The surface that the binder covered on the target, a DUF3892 domain-containing protein from Chryseobacterium, was made of several β-strands and adjoining loops, rich in aromatic side chains, together with the hydrophobic tail of the chain.

Target sequence: MEKWCDYGISNVSKENGEITEVYVHKDMGDYFQPIGVMTENQVIALIDKGFSFITILWGYPKWWQGAEVSVINGQNRRYLRTDKDETEKDNLLNLPLILI

Starting binder sequence: MSSEEEMEKLIKEFEEAAEKGDFEEMKKILVEMVKVIKELAKKVSEEKKMIVQQMFDNMIQQADNLAPDKKKEYLKGVAQMLLQEFERVIKKLQ

A model of the two together, with the target as the first chain:
Amino acid sequence: MEKWCDYGISNVSKENGEITEVYVHKDMGDYFQPIGVMTENQVIALIDKGFSFITILWGYPKWWQGAEVSVINGQNRRYLRTDKDETEKDNLLNLPLILI
Amino acid sequence: MSSEEEMEKLIKEFEEAAEKGDFEEMKKILVEMVKVIKELAKKVSEEKKMIVQQMFDNMIQQADNLAPDKKKEYLKGVAQMLLQEFERVIKKLQ
């Protein structure tokens, strides 16, 4: 079974509407292995090195492919976004919140 | 027993079960680890407690659909994730 990506993001945390941390899984081909929490900057560093990230959504009995995650150059900082409509469930900003 | 002492005991029990390849005992111990985390998380947010349970249920559902030769390493990864979540909750309460 082919991989979709290097990593999948299932959950996010936000401050002031901006993503701060994400919950990351490794794409193992036929399942996603939980890794843990990464900061937005840690993910950006991995994307800069050539690793791919997507969003993933749970749909029993497995994770399903969402949207590709990209780095955007903002005026004050670089940040993560997906190319999906703001209202779509697989949009990075609409993912469920991170576990405490 | 403090939550930290309880978690430390559970980690040792998990490692012993993993050495034996006892997947049902590994899952049982992970359930107990989640209970410890949820009790601590009550002090922060009820909504986040529900999200912890959903993530755990999804991970266990995936484990039940994995071939036996992949279950051990997968469940060890889940234990590492739960330990990280425990440490995050403890840090927020300090």
């Amino acid at each position: 079974m082919e991989k979709w990506c290097d990593y999948g993001i299932s959950n996010v945390s936000k401050e002031n509407g901006e993503i701060t941390e994400v919950y990351v899984h490794k794409d193992m081909g036929d399942y996603f292995q939980p890794i843990g929490v990464m900061t937005e900057n840690q993910v950006i560093a991995l994307i800069d090195k050539g690793f791919s990230f997507i969003t993933i959504l749970w749909g029993y009995p497995k994770w399903w492919q969402g949207a590709e995650v990209s780095v955007i150059n903002g005026q004050n900082r670089r940040y993560l976004r997906t190319d999906k409509d703001e209202t779509e469930k697989d949009n990075l900003l609409n993912l469920p919140l991170i576990l405490i | 027993m403090s939550s930290e002492e309880e978690m430390e005991k559970l980690i040792k029990e998990f490692e012993e079960a993993a050495e034996k390849g006892d997947f049902e005992e590994m899952k049982k111990i992970l359930v107990e680890m989640v209970k410890v985390i949820k009790e601590l998380a009550k002090k922060v947010s009820e909504e986040k407690k529900m999200i912890v349970q959903q993530m755990f249920d999804n991970m266990i559902q995936q484990a039940d659909n994995l071939a036996p030769d992949k279950k051990k390493e997968y469940l060890k990864g889940v234990a590492q994730m739960l330990l990280q979540e425990f440490e995050r909750v403890i840090k927020k309460l300090q």

The 94-residue minibinder approached this surface with its third and fourth helices and the loop between them. Helix 3 ran from the target's Leu97 and Leu99, past Tyr23, to Trp58 and Trp63, while helix 4 returned over the target's Tyr31 and Pro34 towards Glu21. All structures and effects described here came from computational prediction, assessed at the interface, and none was measured. Each candidate carried changes to the binder and was compared with the incumbent, the best design up to that point.

The first candidate combined p.Leu66Ala, p.Tyr74Phe and p.Glu85Tyr, and was predicted to bind more weakly than the starting design. In the binder, Leu66 of the loop had rested on the target's Tyr31, Tyr74 of helix 4 on its Tyr31, Gln33 and Pro34, and Glu85 on its Leu99. The variant could not be placed reliably, so its contacts were unknown and no single change could be blamed.

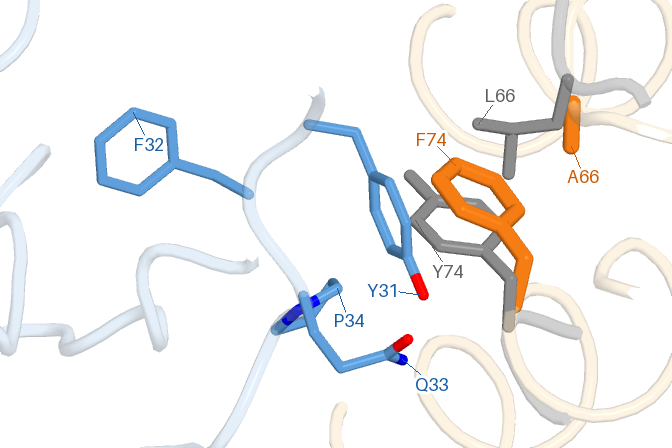
The changes p.Tyr74Phe and p.Leu66Ala, laid onto the earlier pose near target Tyr31, Gln33 and Pro34, with old side chains gray, new ones orange and target residues blue. The close-ups each come from a single predicted structure, whose polar contacts are dashed; the discussion ignores those that don't recur across predictions.

With p.Ala41Leu, p.Glu73Asn and p.Gln84Leu, the modelled interaction stayed about as strong. The original residues had only grazed the target. In a different pose, the binder's Asn73 hydrogen-bonded to the backbone of target Ile35, and its Leu84 lay against target Trp58, Trp63 and Pro96, while Leu41 found no lasting partner. The new arrangement brought no net advantage, and the starting design was retained.

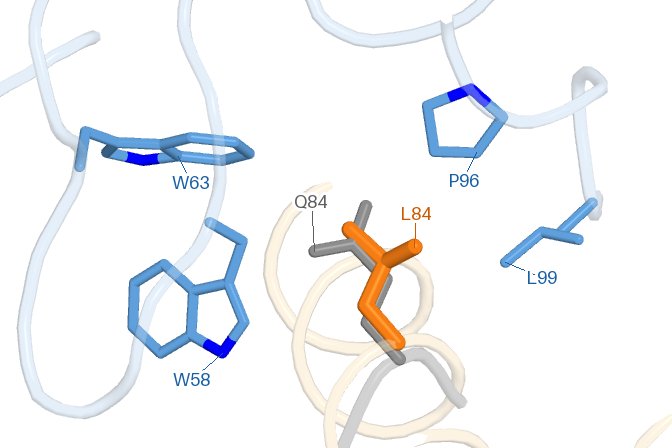
The change p.Gln84Leu near target Trp58, Trp63, Pro96 and Leu99, with the old binder laid onto the new pose.

A candidate carrying p.Val44Met, p.Tyr74Met and p.Val89Phe was expected to be a weaker binder. Both binder valines had touched the target's terminal Ile100. Larger side chains might have crowded that residue, and methionine lacked the flat ring that Tyr74 had presented to target Tyr31 and Pro34. No dependable pose emerged to distinguish these possibilities.

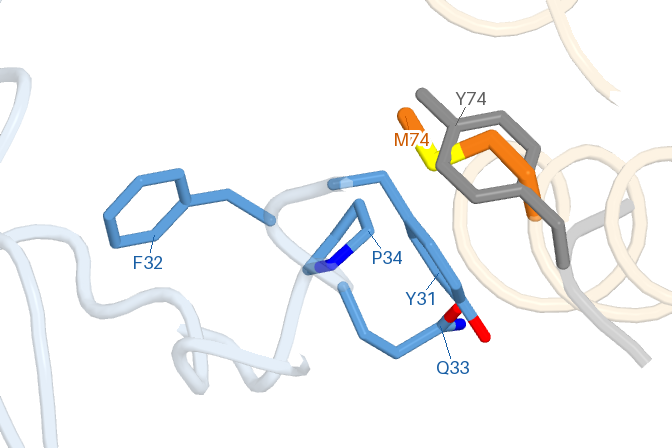
The change p.Tyr74Met beside target Tyr31, Phe32, Gln33 and Pro34.

The single change p.Val52Phe, in helix 3, gave a design predicted to bind far more tightly. Like the valine, the phenylalanine lay against the target's Leu99, but the binder's Val44 now also reached Leu99, and its Lys48 and Ile51 reached target Leu97 and Pro96, respectively. Binder Met55 left target Asn11, and binder Met59 left target Tyr23. The larger nonpolar side chain probably seated this end of the helix better against the hydrophobic tail. This candidate became the incumbent.

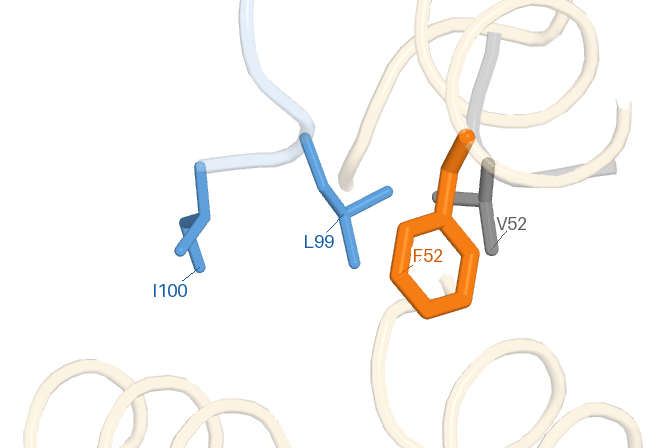
The change p.Val52Phe beside target Leu99 and Ile100.

The modelled interaction became stronger with p.Asn58Gly, further along helix 3. The binder's asparagine had both hydrogen-bonded to and leaned on the target's Trp58, whereas glycine made no persistent contact. Elsewhere, binder Met55 regained target Asn11, Phe56 met target Tyr23 and Met59 met target His25, although binder Lys48 and Ile51 loosened their hold on the tail. Glycine usually destabilizes a helix, but removing the side chain may have let this one settle more favorably on the strands. The change was carried forward.

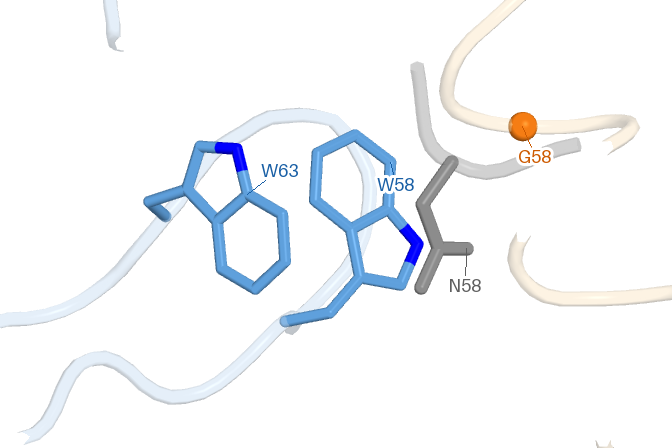
The change p.Asn58Gly beside target Trp58 and Trp63.

Introducing p.Lys48Gln left the predicted binding essentially unchanged. The lysine, in helix 3, had only brushed the target's Leu97 and Leu99, and the neutral glutamine rested against Leu97. That added contact was not enough to displace the incumbent.

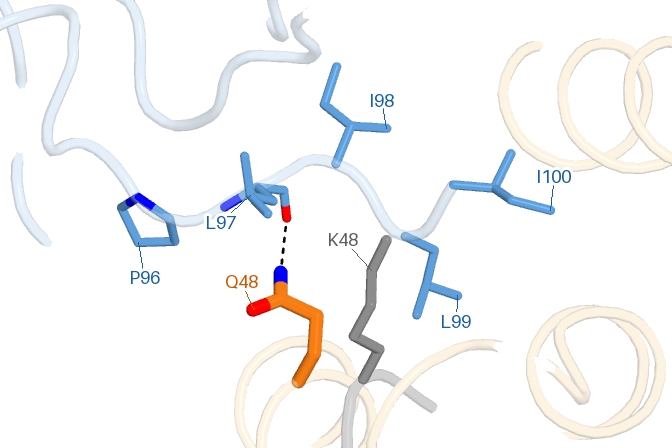
The change p.Lys48Gln beside the target segment from Pro96 to Ile100.

With p.Glu85Ala, in helix 4, the design was expected to be a much weaker binder. In the incumbent, the glutamate had lain against the target's Tyr23 and hydrogen-bonded to it, while alanine touched target Ile100 instead. The binder's Val44 and Phe52 lost target Leu99, Phe52 moving to Ile100, and its Met55 lost target Asn11. New tail contacts from binder Ile37 and Lys48 did not compensate. In this background, removing the glutamate appeared to disturb the fit well beyond one hydrogen bond.

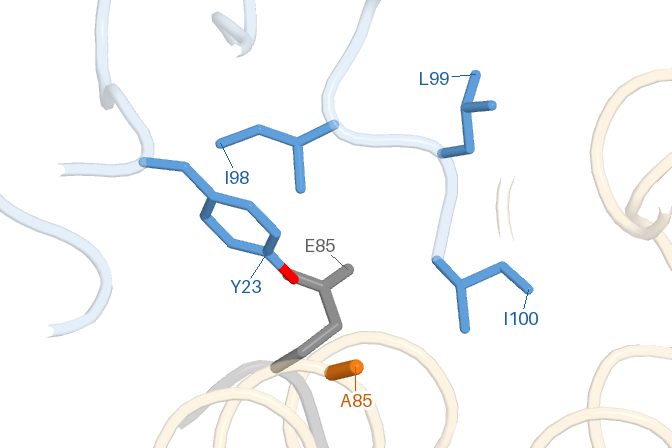
The change p.Glu85Ala near target Tyr23, Ile98, Leu99 and Ile100.

The change p.Lys49Leu made no appreciable difference to the modelled interaction. Lysine and leucine alike only skimmed the target's Leu99 from helix 3, although the binder's Lys48 gained contact with target Leu97. The added hydrophobicity probably lay too far from the surface to be useful, and it was not kept.

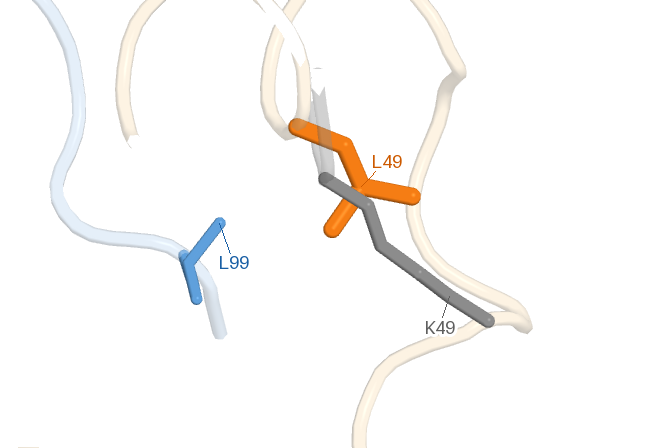
The change p.Lys49Leu near target Leu99.

The candidate bearing p.Phe56Leu was predicted to bind more weakly. The phenylalanine, in helix 3, had sat against the target's Tyr23, but leucine kept no regular contact. The binder's Arg88 also lost its packing against target Glu21, while its Glu85 gained a hydrogen bond to the backbone of target Leu99. Hydrophobicity alone seemed insufficient at position 56, where the reach and flat face of a ring suited the tyrosine.

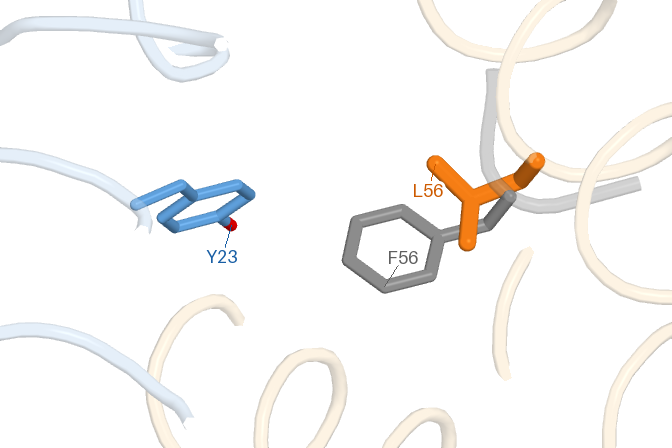
The change p.Phe56Leu beside target Tyr23.

Together, p.Lys70Tyr, p.Gly77Phe and p.Val78Leu made the modelled interaction much weaker. All three lay in helix 4, where Lys70 had contacted the target's Tyr31, Gly77 had passed lightly over its Gln33 to Ile35, and Val78 had met its Pro34. Added bulk so close to the strand could have obstructed docking, but the variant's placement was too uncertain to show this.

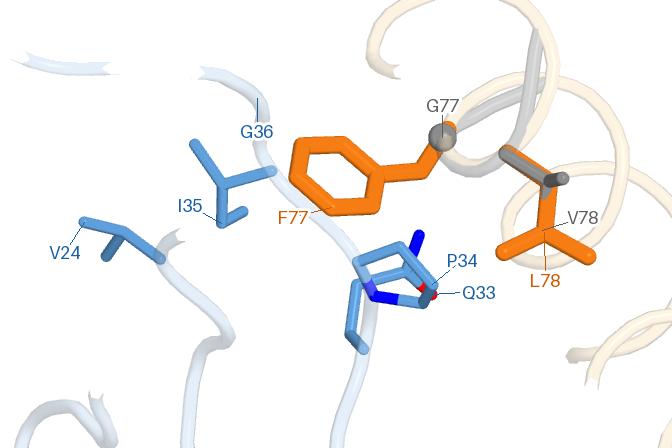
The changes p.Gly77Phe and p.Val78Leu, laid onto the earlier pose near target Gln33, Pro34, Ile35 and Gly36.

The combination of p.Leu66Gln, p.Tyr74Trp and p.Met81Gln was expected to be a far weaker binder. The binder's Met81 had spread over the target's Tyr23, His25, Pro34 and Gly36, while Leu66 and Tyr74 had shared target Tyr31. Two nonpolar contact residues thus became polar, and a ring grew larger. Any of these changes might have been costly, and no trustworthy pose was obtained.

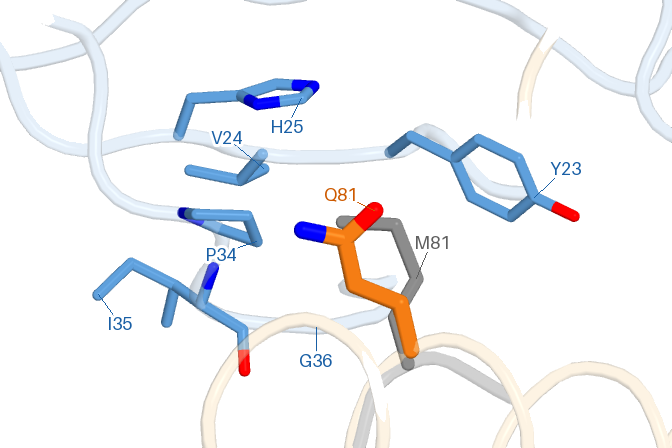
The change p.Met81Gln, laid onto the earlier pose near target Tyr23, His25, Pro34 and Gly36.

When p.Lys48Gln, p.Glu85Ala and p.Arg88Lys were made together, the design was predicted to bind more tightly. The binder's Gln48 lay against the target's Leu97 and hydrogen-bonded to its backbone. Ala85 gave up the hydrogen bond to target Tyr23, but the backbone of binder Met81 gained one. Lys88, in helix 4, kept the arginine's salt bridge to target Glu21 and exchanged a hydrogen bond with the Ile100 backbone for packing on Ile98. Binder Ile51 regained target Pro96, while binder Lys70 drew back from target Tyr31.

Separately, p.Lys48Gln had been neutral and p.Glu85Ala strongly unfavorable, so the effect of alanine apparently depended on its surroundings. Because p.Arg88Lys was never tested alone, the gain could be credited only to the set, which was adopted whole into the incumbent.

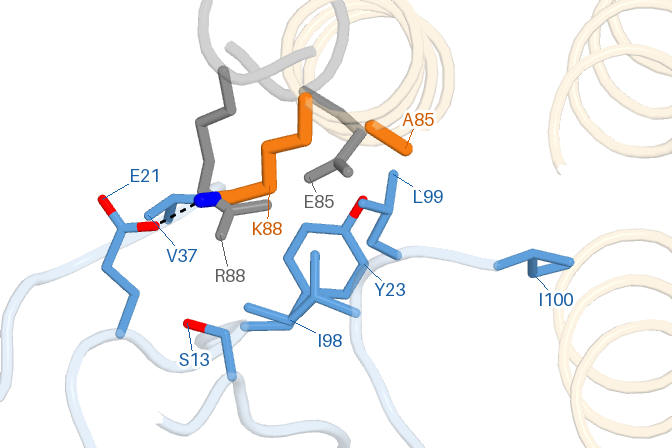
The changes p.Arg88Lys and p.Glu85Ala near target Glu21, Tyr23, Ile98 and Leu99.

The design with p.Leu66Ile was expected to bind about as well as the incumbent. Both isomers rested on the target's Tyr31 from the binder's loop, suggesting that the exact branching of this nonpolar side chain mattered little. Leucine was retained.

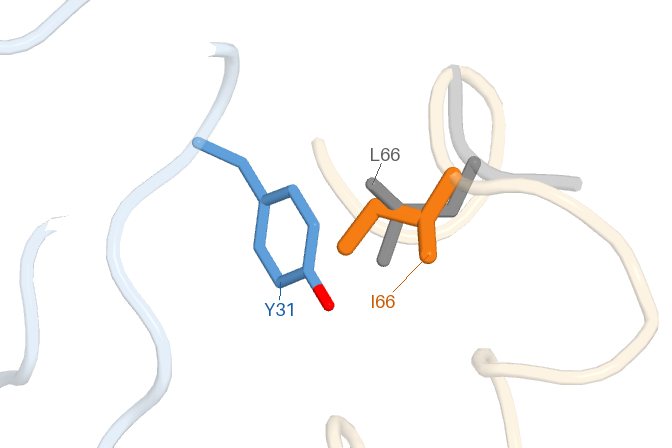
The change p.Leu66Ile beside target Tyr31.

On its own, p.Lys70Tyr left the modelled interaction much as it was. The new ring, like the lysine, made only glancing contact with the target's Tyr31, and it was not kept. Its neutrality here suggested that the changes at binder positions 77 and 78 had been the likelier problem in the earlier combination.

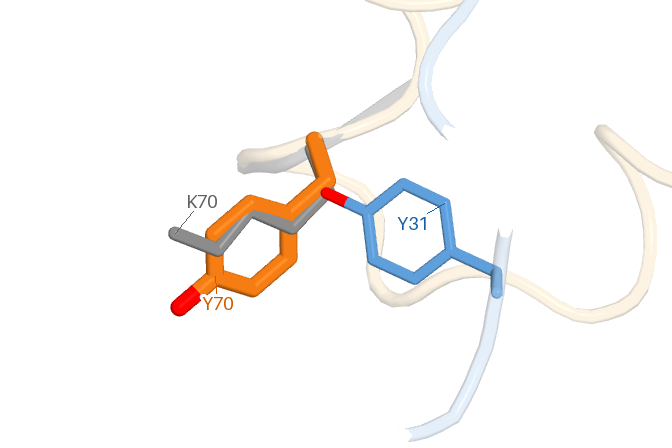
The change p.Lys70Tyr near target Tyr31.

Weaker binding was predicted for p.Gly77Ala. The glycine had just skirted the target's Gln33 and Pro34. Alanine pressed on Pro34, and the backbone hydrogen bond between binder Glu73 and target Gln33 disappeared. Even a methyl group seemed to hold helix 4 away from the strand, which was consistent with the poor showing of the candidate that had phenylalanine here.

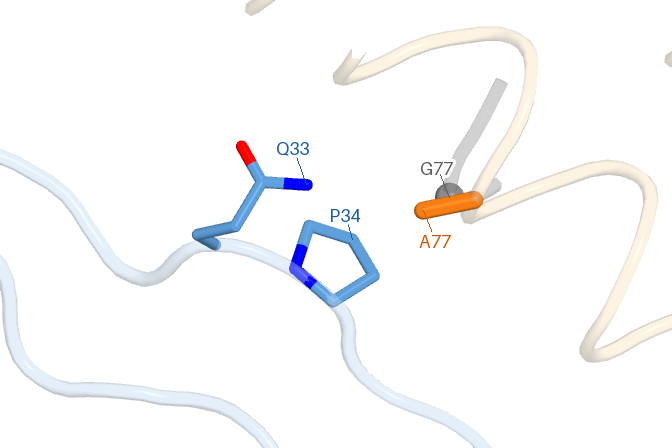
The change p.Gly77Ala beside target Gln33 and Pro34.

With p.Lys70Thr, the design was predicted to bind neither more tightly nor more weakly. Threonine met the target's Tyr31 more fully than lysine had, and the binder's Ile37 gained contact with target Leu99. These additions brought no evident benefit, and the incumbent stood.

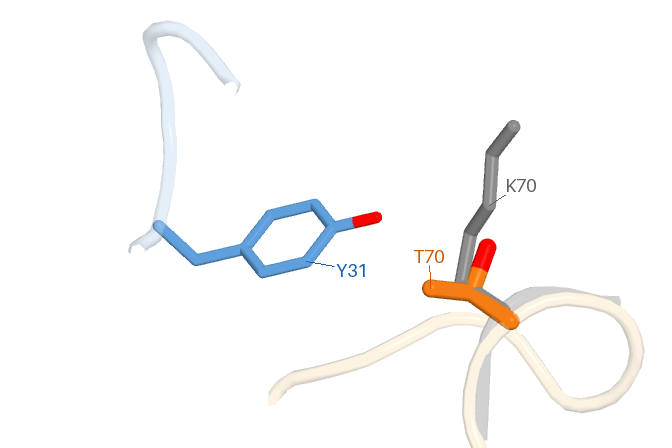
The change p.Lys70Thr beside target Tyr31.

The modelled interaction became far weaker with p.Leu66Ala, p.Tyr74His and p.Gly77Ala. The first two changes shrank the binder side chains covering the target's Tyr31 and Pro34, and the third had already been unfavorable alone. The larger loss suggested a further cost at position 66 or 74, but the complex could not be modelled with confidence.

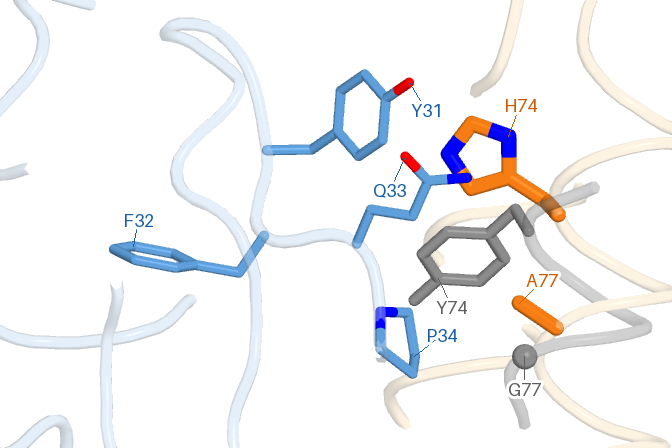
The changes p.Tyr74His and p.Gly77Ala near target Tyr31, Phe32, Gln33 and Pro34.

The best design overall therefore carried p.Lys48Gln, p.Val52Phe, p.Asn58Gly, p.Glu85Ala and p.Arg88Lys. It was expected to be a much stronger binder than the starting design, and its interface was predicted with confidence.

Final binder sequence: MSSEEEMEKLIKEFEEAAEKGDFEEMKKILVEMVKVIKELAKKVSEEQKMIFQQMFDGMIQQADNLAPDKKKEYLKGVAQMLLQAFEKVIKKLQ

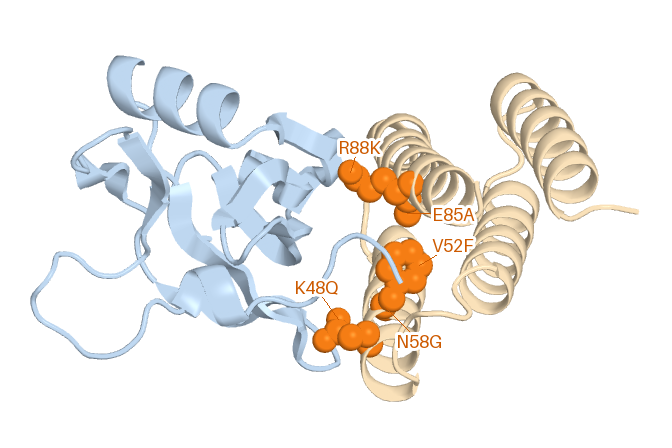
The whole final complex, with the target in pale blue, the binder in pale orange and the side chains that differ from the start as orange spheres.

The predictions favored a binder with large nonpolar side chains at the center of the interface. On helix 3, these were Phe52 against the target's tail, finally at Ile98, Phe56 against its Tyr23, and Met55 and Met59 across its Asn11, His25, Pro34, Trp58 and Trp63. On helix 4, Val78 and Met81 covered target Pro34, with Met81 extending to Tyr23. Target Tyr31 was met by leucine or isoleucine at binder position 66 and by Tyr74. Every candidate that replaced Tyr74 lacked a reliable pose, although each also carried other changes.

Glycine was favored at binder positions 58 and 77, apparently to allow a close approach. At the margins, the models favored Gln48 bonding to the backbone of target Leu97 and Lys88 pairing with target Glu21, as a set with Ala85, whereas binder positions 49 and 70 were indifferent to the substitutions tried. The predictions argued against adding bulk at binder position 77, exchanging the ring at position 56 for leucine, and removing Glu85 without the accompanying changes.